# A minibinder for a KOW domain-containing protein

Target, a KOW domain-containing protein: MIHLVYCDNTGKKGERVLDKIVNGKKTMVVRGAAGRKIPHSRVFKNERLYFMEKGSSRIAATALVKQVENYVKLTEEEITSTLESNQSKLALSEKQKKRWHKKCLCLVEFEQVEEITPLAFDHQGNMDDWLILEKIEDVVVGTSIPYNYDKSKFPK

Starting binder, 93 residues: MKMSKKARKLFEEAERYLDEYERQADRLLNDPNFNEDILDAMFEVQDKYHRKVMAILASPELDREDRKYLRRRLQKAQRKLSEGHEKQERLEQ

A model of the two together, with the target as the first chain:
Amino acid sequence: MIHLVYCDNTGKKGERVLDKIVNGKKTMVVRGAAGRKIPHSRVFKNERLYFMEKGSSRIAATALVKQVENYVKLTEEEITSTLESNQSKLALSEKQKKRWHKKCLCLVEFEQVEEITPLAFDHQGNMDDWLILEKIEDVVVGTSIPYNYDKSKFPK
Amino acid sequence: MKMSKKARKLFEEAERYLDEYERQADRLLNDPNFNEDILDAMFEVQDKYHRKVMAILASPELDREDRKYLRRRLQKAQRKLSEGHEKQERLEQ
Repeated sequence: MIHLVYCDNTGKKGERVLDKIVNGKKTMVVRGAAGRKIPHSRVFKNERLYFMEKGSSRIAATALVKQVENYVKLTEEEITSTLESNQSKLALSEKQKKRWHKKCLCLVEFEQVEEITPLAFDHQGNMDDWLILEKIEDVVVGTSIPYNYDKSKFPK
Repeated sequence: MKMSKKARKLFEEAERYLDEYERQADRLLNDPNFNEDILDAMFEVQDKYHRKVMAILASPELDREDRKYLRRRLQKAQRKLSEGHEKQERLEQ
């Protein structure tokens, strides 16, 4: 399986989530809710991530899942501890810390971040900021195959 | 467009899974006693039917347009869980 990750588009240009991922400041993403929600328990080590800045419709980077931590029914103290102990990798703003202060968390650490020639995203009608796919071309409307996609077609 | 007999069978099977997914998700979402346990049951329904449909989408027998249609239906059905999470968040505030 591969994953399309929607990156928050708030903040100054160069300091947004996707910028932090590409420049190596952010090596982990978190998703959370009151209960289990995609990608909780559905993303695994060695799966491929694709990153798109929300609102851009351009898939612009990839990475490899390094490690996944899934939590359910965390207490308020456990939520705070979990986010703080991973902050060096998460690089959350104060607003993002409040957003992800949730009882069920999925933490996805990644490595081997690579910028790609952007792929034009074909809107899917989902409400979650995360898609699980067999292959990325199933959500691409552009005619070009990204150069980095072709180079990375070998399974790991 | 003309499908092979095998592709038609796979497409129809995926549509049956999507119909059942939508039915089960709607039943849970509209439960008058909606709570965290019902929300978790909605997650299990989503995971179950996502896996079943994705297994069909992996078949080389389906062409790109059929995959695109089935994937769009799958994503539409998956919005039910997101609606469940919004409902639970309102109850907790």

The binder laid its second and third helices across a site made largely of loops. There the target offered a basic region (Arg36, Lys37, Arg42, Lys102, Lys103), a hydrophobic strand (Leu131 to Leu133) and the acidic Asp122 and Asp138. All structures and binding effects described here were computed, not measured. Mutations refer to the binder, and each mutant was compared with the working design, the best so far.

## 1. D47N + M54F + Q78E

On helix 2, Asp47 paired with target Arg42, and Met54 rested against target Met1, Leu133 and Glu134. Gln78, on helix 3, had no steady partner. With these mutations, predicted binding weakened. Phe54 added target Ile132 and Glu78 paired with Arg42, but Asn47 exchanged its salt bridge for a hydrogen bond, a loss that may have outweighed the gains.

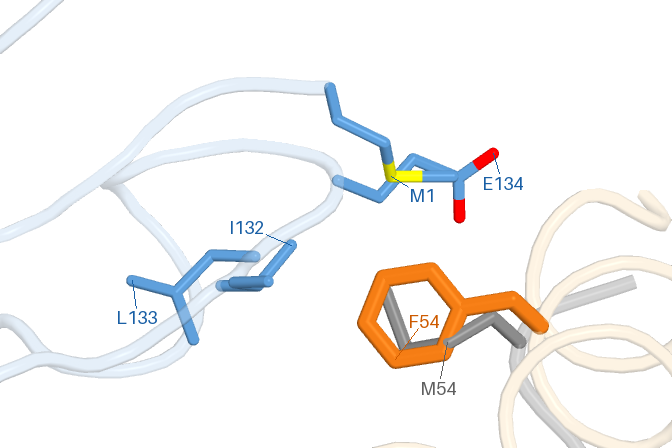
M54F beside target Met1, Ile132, Leu133 and Glu134, with the old side chain gray, the new one orange and the target's residues blue. Dashes in these pictures mark polar contacts in a single prediction; the text counts only contacts that most of the models share.

## 2. D47R + R71Y + E92Q

Asp47, Arg71 and Glu92 formed salt bridges with target Arg42, Asp138 and Lys103, respectively. This mutant was predicted to engage the target far less strongly than the working design did. No reliable pose emerged, but breaking those pairs and placing an arginine near Arg42 plausibly spoiled the charge match.

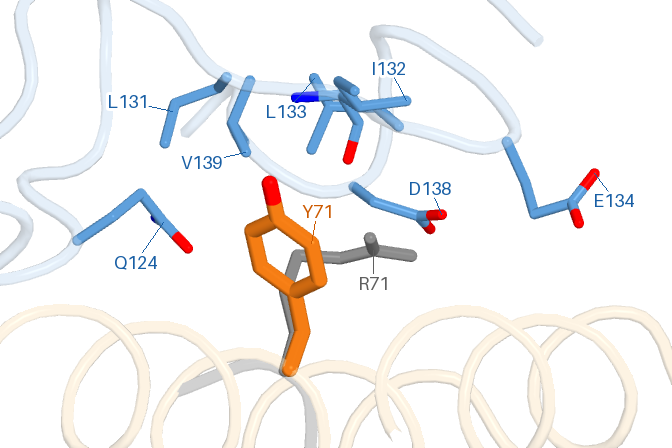
R71Y laid onto the earlier pose, near target Leu133, Glu134 and Asp138.

## 3. D47S + E92L

Both mutations removed carboxylates, the partners of target Arg42 and Lys103. Once they were made, the modelled grip became far looser. The binder could not be placed with confidence, so the lost attraction to the basic region was only a likely cause.

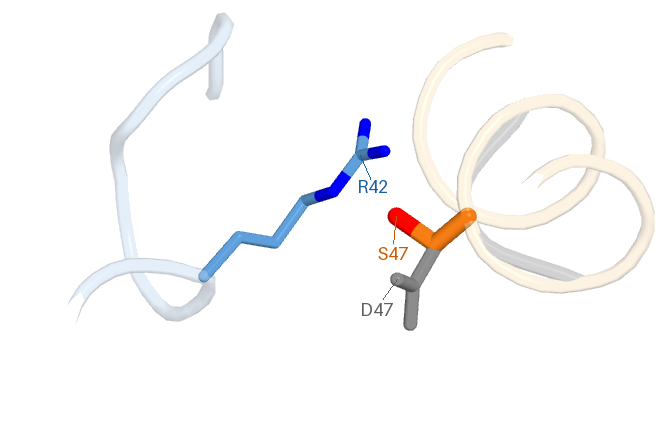
D47S laid onto the earlier pose, beside target Arg42.

## 4. E86L + E92R

Late in helix 3, Glu86 grazed target Met127, while Glu92 paired with target Lys103. Predicted binding under these mutations was severely impaired. The pose was uncertain. Arg92 may have repelled Lys103, although its effect could not be separated from that of Leu86.

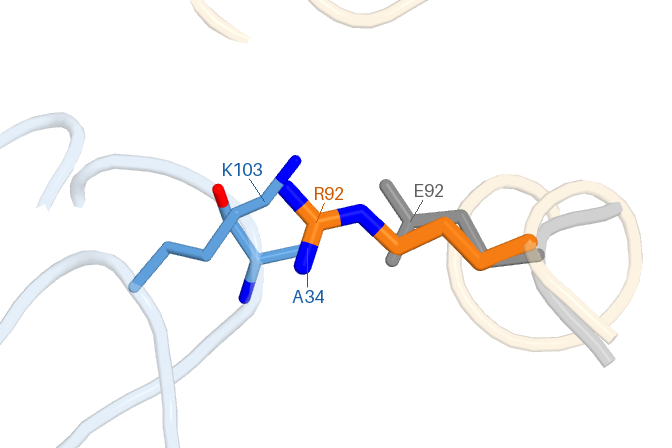
E92R laid onto the earlier pose, near target Ala34 and Lys103.

## 5. D40E + R72P + H85R

Asp40 paired with target Arg36, Arg72 held target Asp122 and His123, and His85 lay along target Ala33 to Lys37. With these mutations, the binder was expected to bind far less tightly. No dependable complex resulted. Proline, lacking a backbone amide hydrogen, may have disrupted helix 3 besides removing a salt bridge.

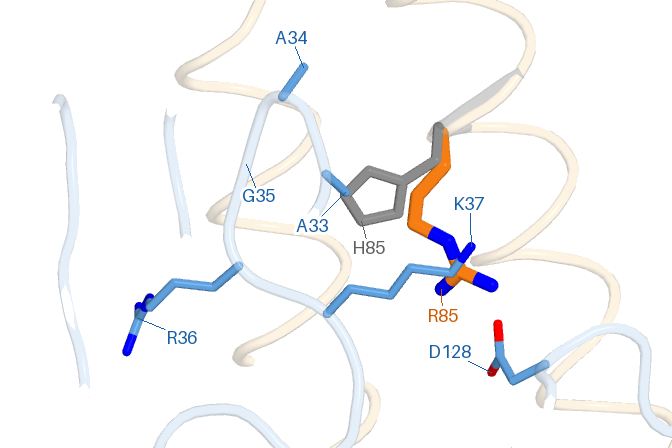
H85R laid onto the earlier pose, near target Ala33 to Lys37 and Asp128.

## 6. Y17L + Y21F + Q75F

Tyr17 and Tyr21, on helix 1, made no lasting target contact, while Gln75 touched target Asn126. Introducing these mutations gave tighter predicted binding, and the mutant became the working design. Phe75 kept Asn126 and added target Gln124, Leu131 and Leu133. Covering those leucines may have helped, but so might the helix 1 changes, although they stayed off the interface.

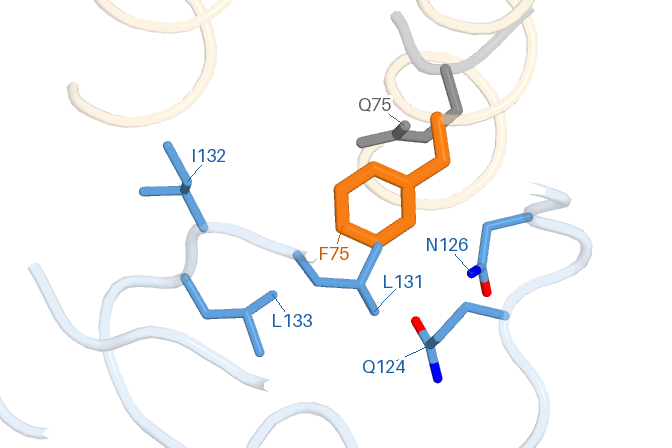
Q75F among target Gln124, Asn126, Leu131 and Leu133.

## 7. H50E + M54Y + H85N

His50 and His85 hydrogen-bonded to the target backbone at Ile132 and Arg36, respectively, and Met54 now only brushed the target. With these mutations, computed binding improved, and all were carried forward. Glu50 formed a salt bridge with target Arg42. Tyr54 lay against target Met1 and Ile132, taking over the backbone bond, and Asn85 bonded to the backbone of target Gly35. The gain may have come from adding a charge pair while retaining backbone recognition.

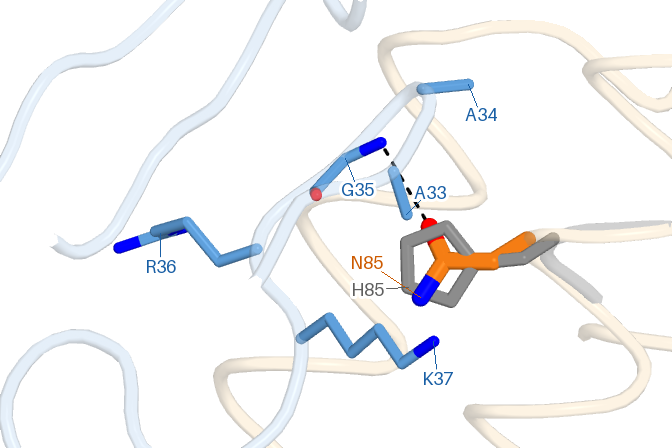
H85N beside target Ala33 to Lys37.

## 8. R71E + S82N + E92R

Arg71 and Glu92 paired with target Asp138 and Lys103, and Ser82 hydrogen-bonded to target Asp128. In the prediction, this mutant engaged the target less strongly than the working design did. The binder shifted. Asn82 kept its bond, but Glu71 lost Asp138 and Arg92 sat against the like-charged Lys103, making the charge reversals the likelier causes.

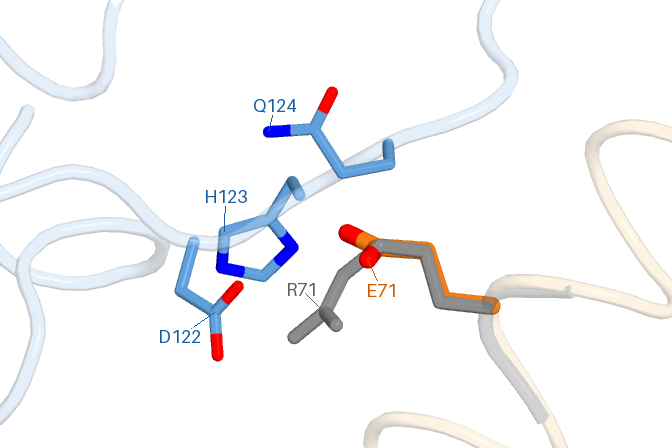
R71E near target Asp122, His123 and Gln124, with the old binder laid onto the new pose.

## 9. D66Q + F75Q

Asp66 hydrogen-bonded to target Tyr149, and Phe75 leaned on target Gln124 and Leu131. Once both were replaced, the predicted grip was about as tight as before, and the working design stayed. Gln66 lost its bond, while Gln75 still touched Leu131 and bonded to target Gln124 and Gly125. Polar contacts apparently could stand in for the ring.

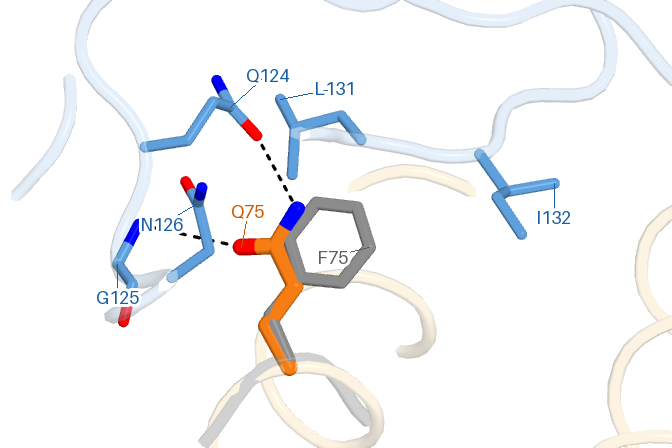
F75Q among target Gln124, Gly125, Asn126 and Leu131.

## 10. E65A + K68R

Early in helix 3, Glu65 touched target Ile145 and Tyr149, while Lys68 paired with target Asp122 and bonded to the Ile145 backbone. Modelled binding under these mutations was roughly preserved, and neither was kept. Ala65 still reached Tyr149, and Arg68 lost the backbone bond but retained the salt bridge, suggesting that either positive side chain would serve.

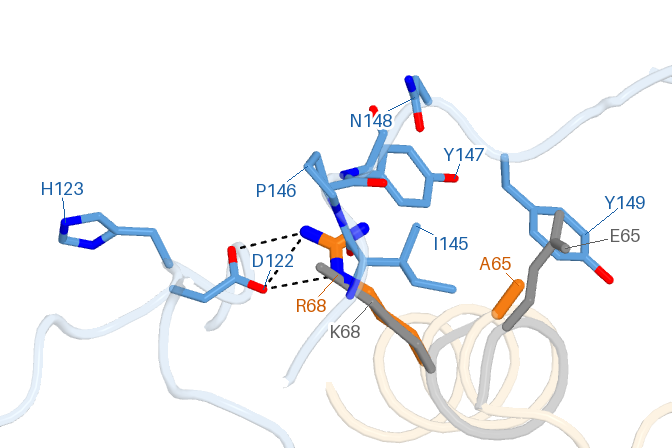
E65A + K68R near target Asp122, Ile145 and Tyr149.

## 11. Q46A + D47V

Gln46 and Asp47 by now only skimmed target Arg42. With these mutations, the binder was expected to bind more tightly, and it became the working design. The pose shifted, both new residues stayed marginal to Arg42, and binder Glu44 lost its bridge to target Arg36. The contacts did not explain the gain, though Asp47 had perhaps become dispensable once Glu50 paired with Arg42.

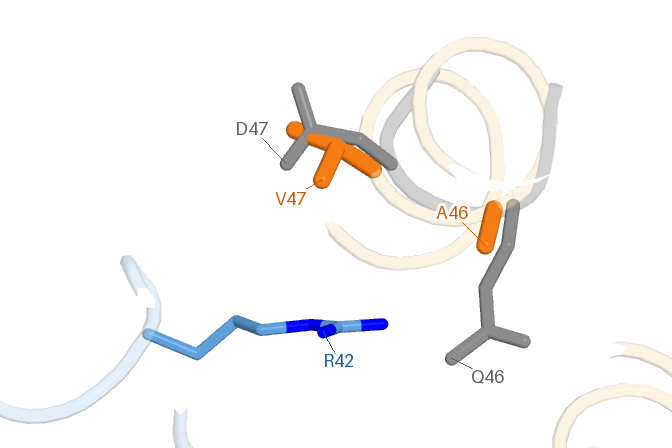
Q46A + D47V beside target Arg42.

## 12. Y54W + R64Q + E89F

Tyr54 held target Met1 and Ile132, Arg64 grazed target Gly142, and Glu89 engaged target Ala34 and Lys102. Introducing these mutations left predicted binding about steady, and they were not adopted. Trp54 lost the backbone bond but added target Arg42, Gln64 bonded to target Thr143, and Phe89 touched Lys102 without a salt bridge. Gains and losses may have cancelled.

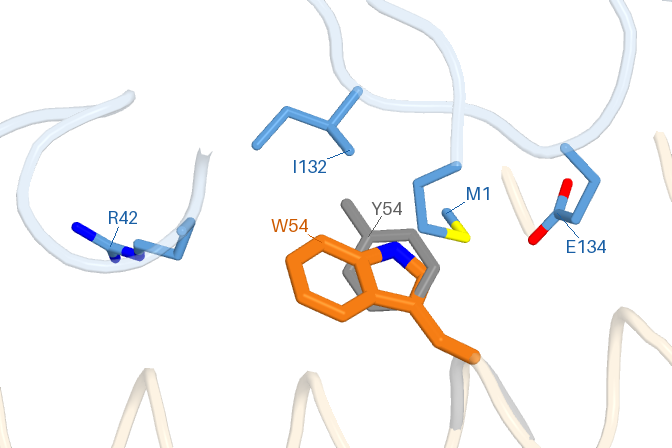
Y54W near target Met1, Arg42 and Ile132, with the old binder laid onto the new pose.

## 13. F43Q + Y54I

These helix 2 aromatics covered separate target patches: Arg36, Ser41 and Arg42 for Phe43, and Met1 and Ile132 for Tyr54. With both replaced, computed binding weakened. Gln43 held only Arg36, and Ile54 scarcely reached target Glu134. The smaller side chains probably covered too little surface.

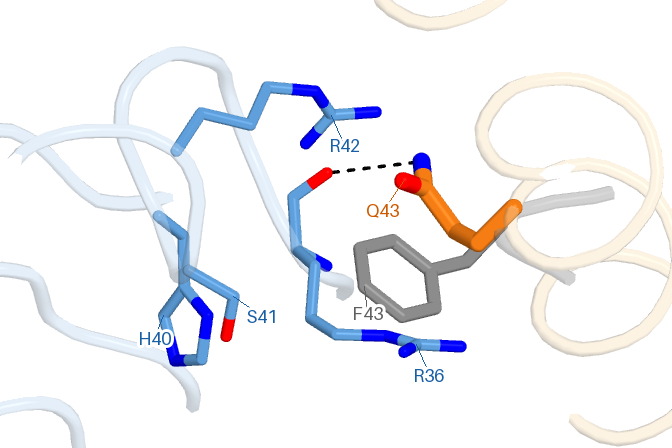
F43Q beside target Arg36, His40, Ser41 and Arg42.

## 14. E50S + K52E + F75Q

Glu50 paired with target Arg42, Lys52 had no regular partner, and Phe75 lay against target Gln124, Asn126, Leu131 and Leu133. This mutant was predicted to engage the target far less strongly than the working design did. Neither Ser50 nor Glu52 held a contact, and Gln75 touched target Met127 and Leu131. Since F75Q had been tolerated in mutant 9, the lost Arg42 bridge was the leading suspect, though K52E was not excluded.

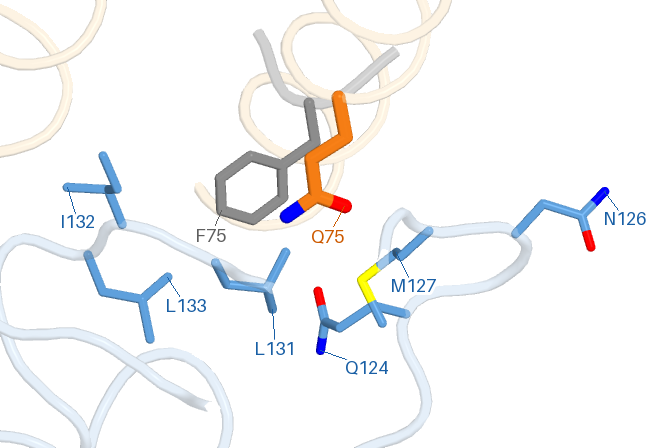
F75Q among target Gln124, Met127, Leu131 and Leu133.

## 15. D40K + F43T + S82H

Asp40 bridged target Arg36 and Lys73, Phe43 covered the loop bearing Arg36, and Ser82 bonded to target Asp128. Once these mutations were made, the modelled grip was far looser. Lys40 and His82 made only glancing contacts, and Thr43 touched Arg36 alone. A positive charge facing the basic region probably compounded the loss of the ring and the hydrogen bond.

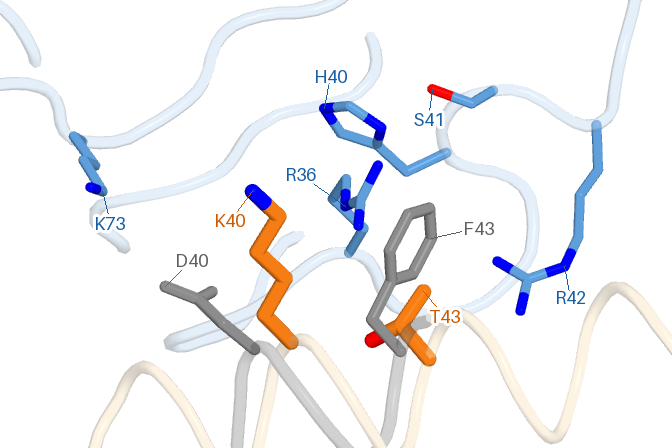
D40K + F43T near target Arg36, Ser41, Arg42 and Lys73.

## 16. Y54F + K80L + S82D

Tyr54 bonded to the backbone of target Ile132 and Ser82 to target Asp128, while Lys80 had no stable contact. Predicted binding under these mutations was roughly preserved, and the working design stayed. Phe54 still covered target Met1 and Ile132, while Asp82 merely brushed target Lys37. Neither lost hydrogen bond therefore seemed essential.

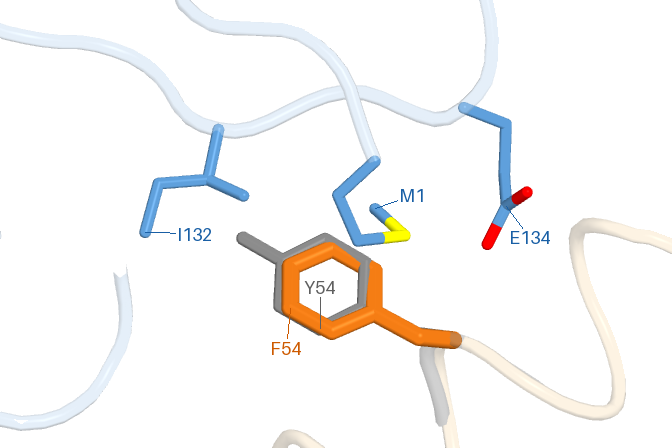
Y54F beside target Met1, Ile132 and Glu134.

## What the target wants from a binder

The best design was mutant 11, which accumulated Y17L + Y21F + Q46A + D47V + H50E + M54Y + Q75F + H85N. It had a confidently modelled interface and was predicted to bind far better than the starting binder.

Final sequence: MKMSKKARKLFEEAERLLDEFERQADRLLNDPNFNEDILDAMFEVAVKYERKVYAILASPELDREDRKYLRRRLFKAQRKLSEGNEKQERLEQ

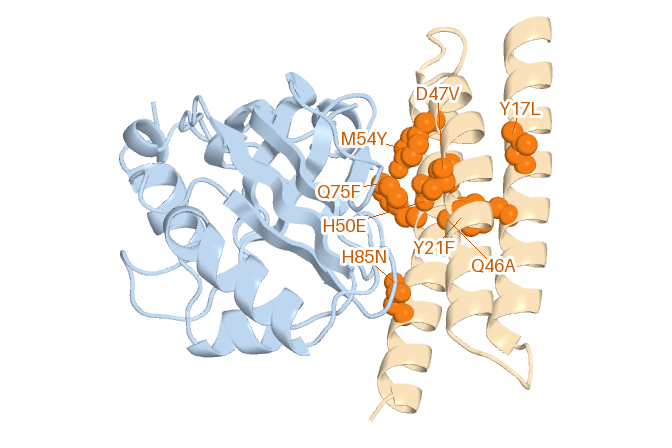
The final complex, with the target pale blue, the binder pale orange and side chains that differ from the start as orange spheres.

The predictions favored matched charges: binder Asp40, Glu50 and Glu92 facing target Arg36, Arg42 and Lys103, with lysine or arginine at binder position 68 for target Asp122, and Arg71 for target Asp138. They also favored aromatic rings on helix 2: Phe43 against the basic loop, and tyrosine, phenylalanine or tryptophan at position 54 against target Met1 and Ile132. On helix 3, Asn85 suited the target backbone at Gly35, and position 75 accepted phenylalanine or, in one setting, glutamine.

The predictions disfavored mutants that reversed the charge at binder positions 40, 71 or 92, removed the helix 2 rings, put proline in helix 3, or left target Arg42 without an acidic partner. Because every mutant combined several changes, these assignments to single positions remained inferences.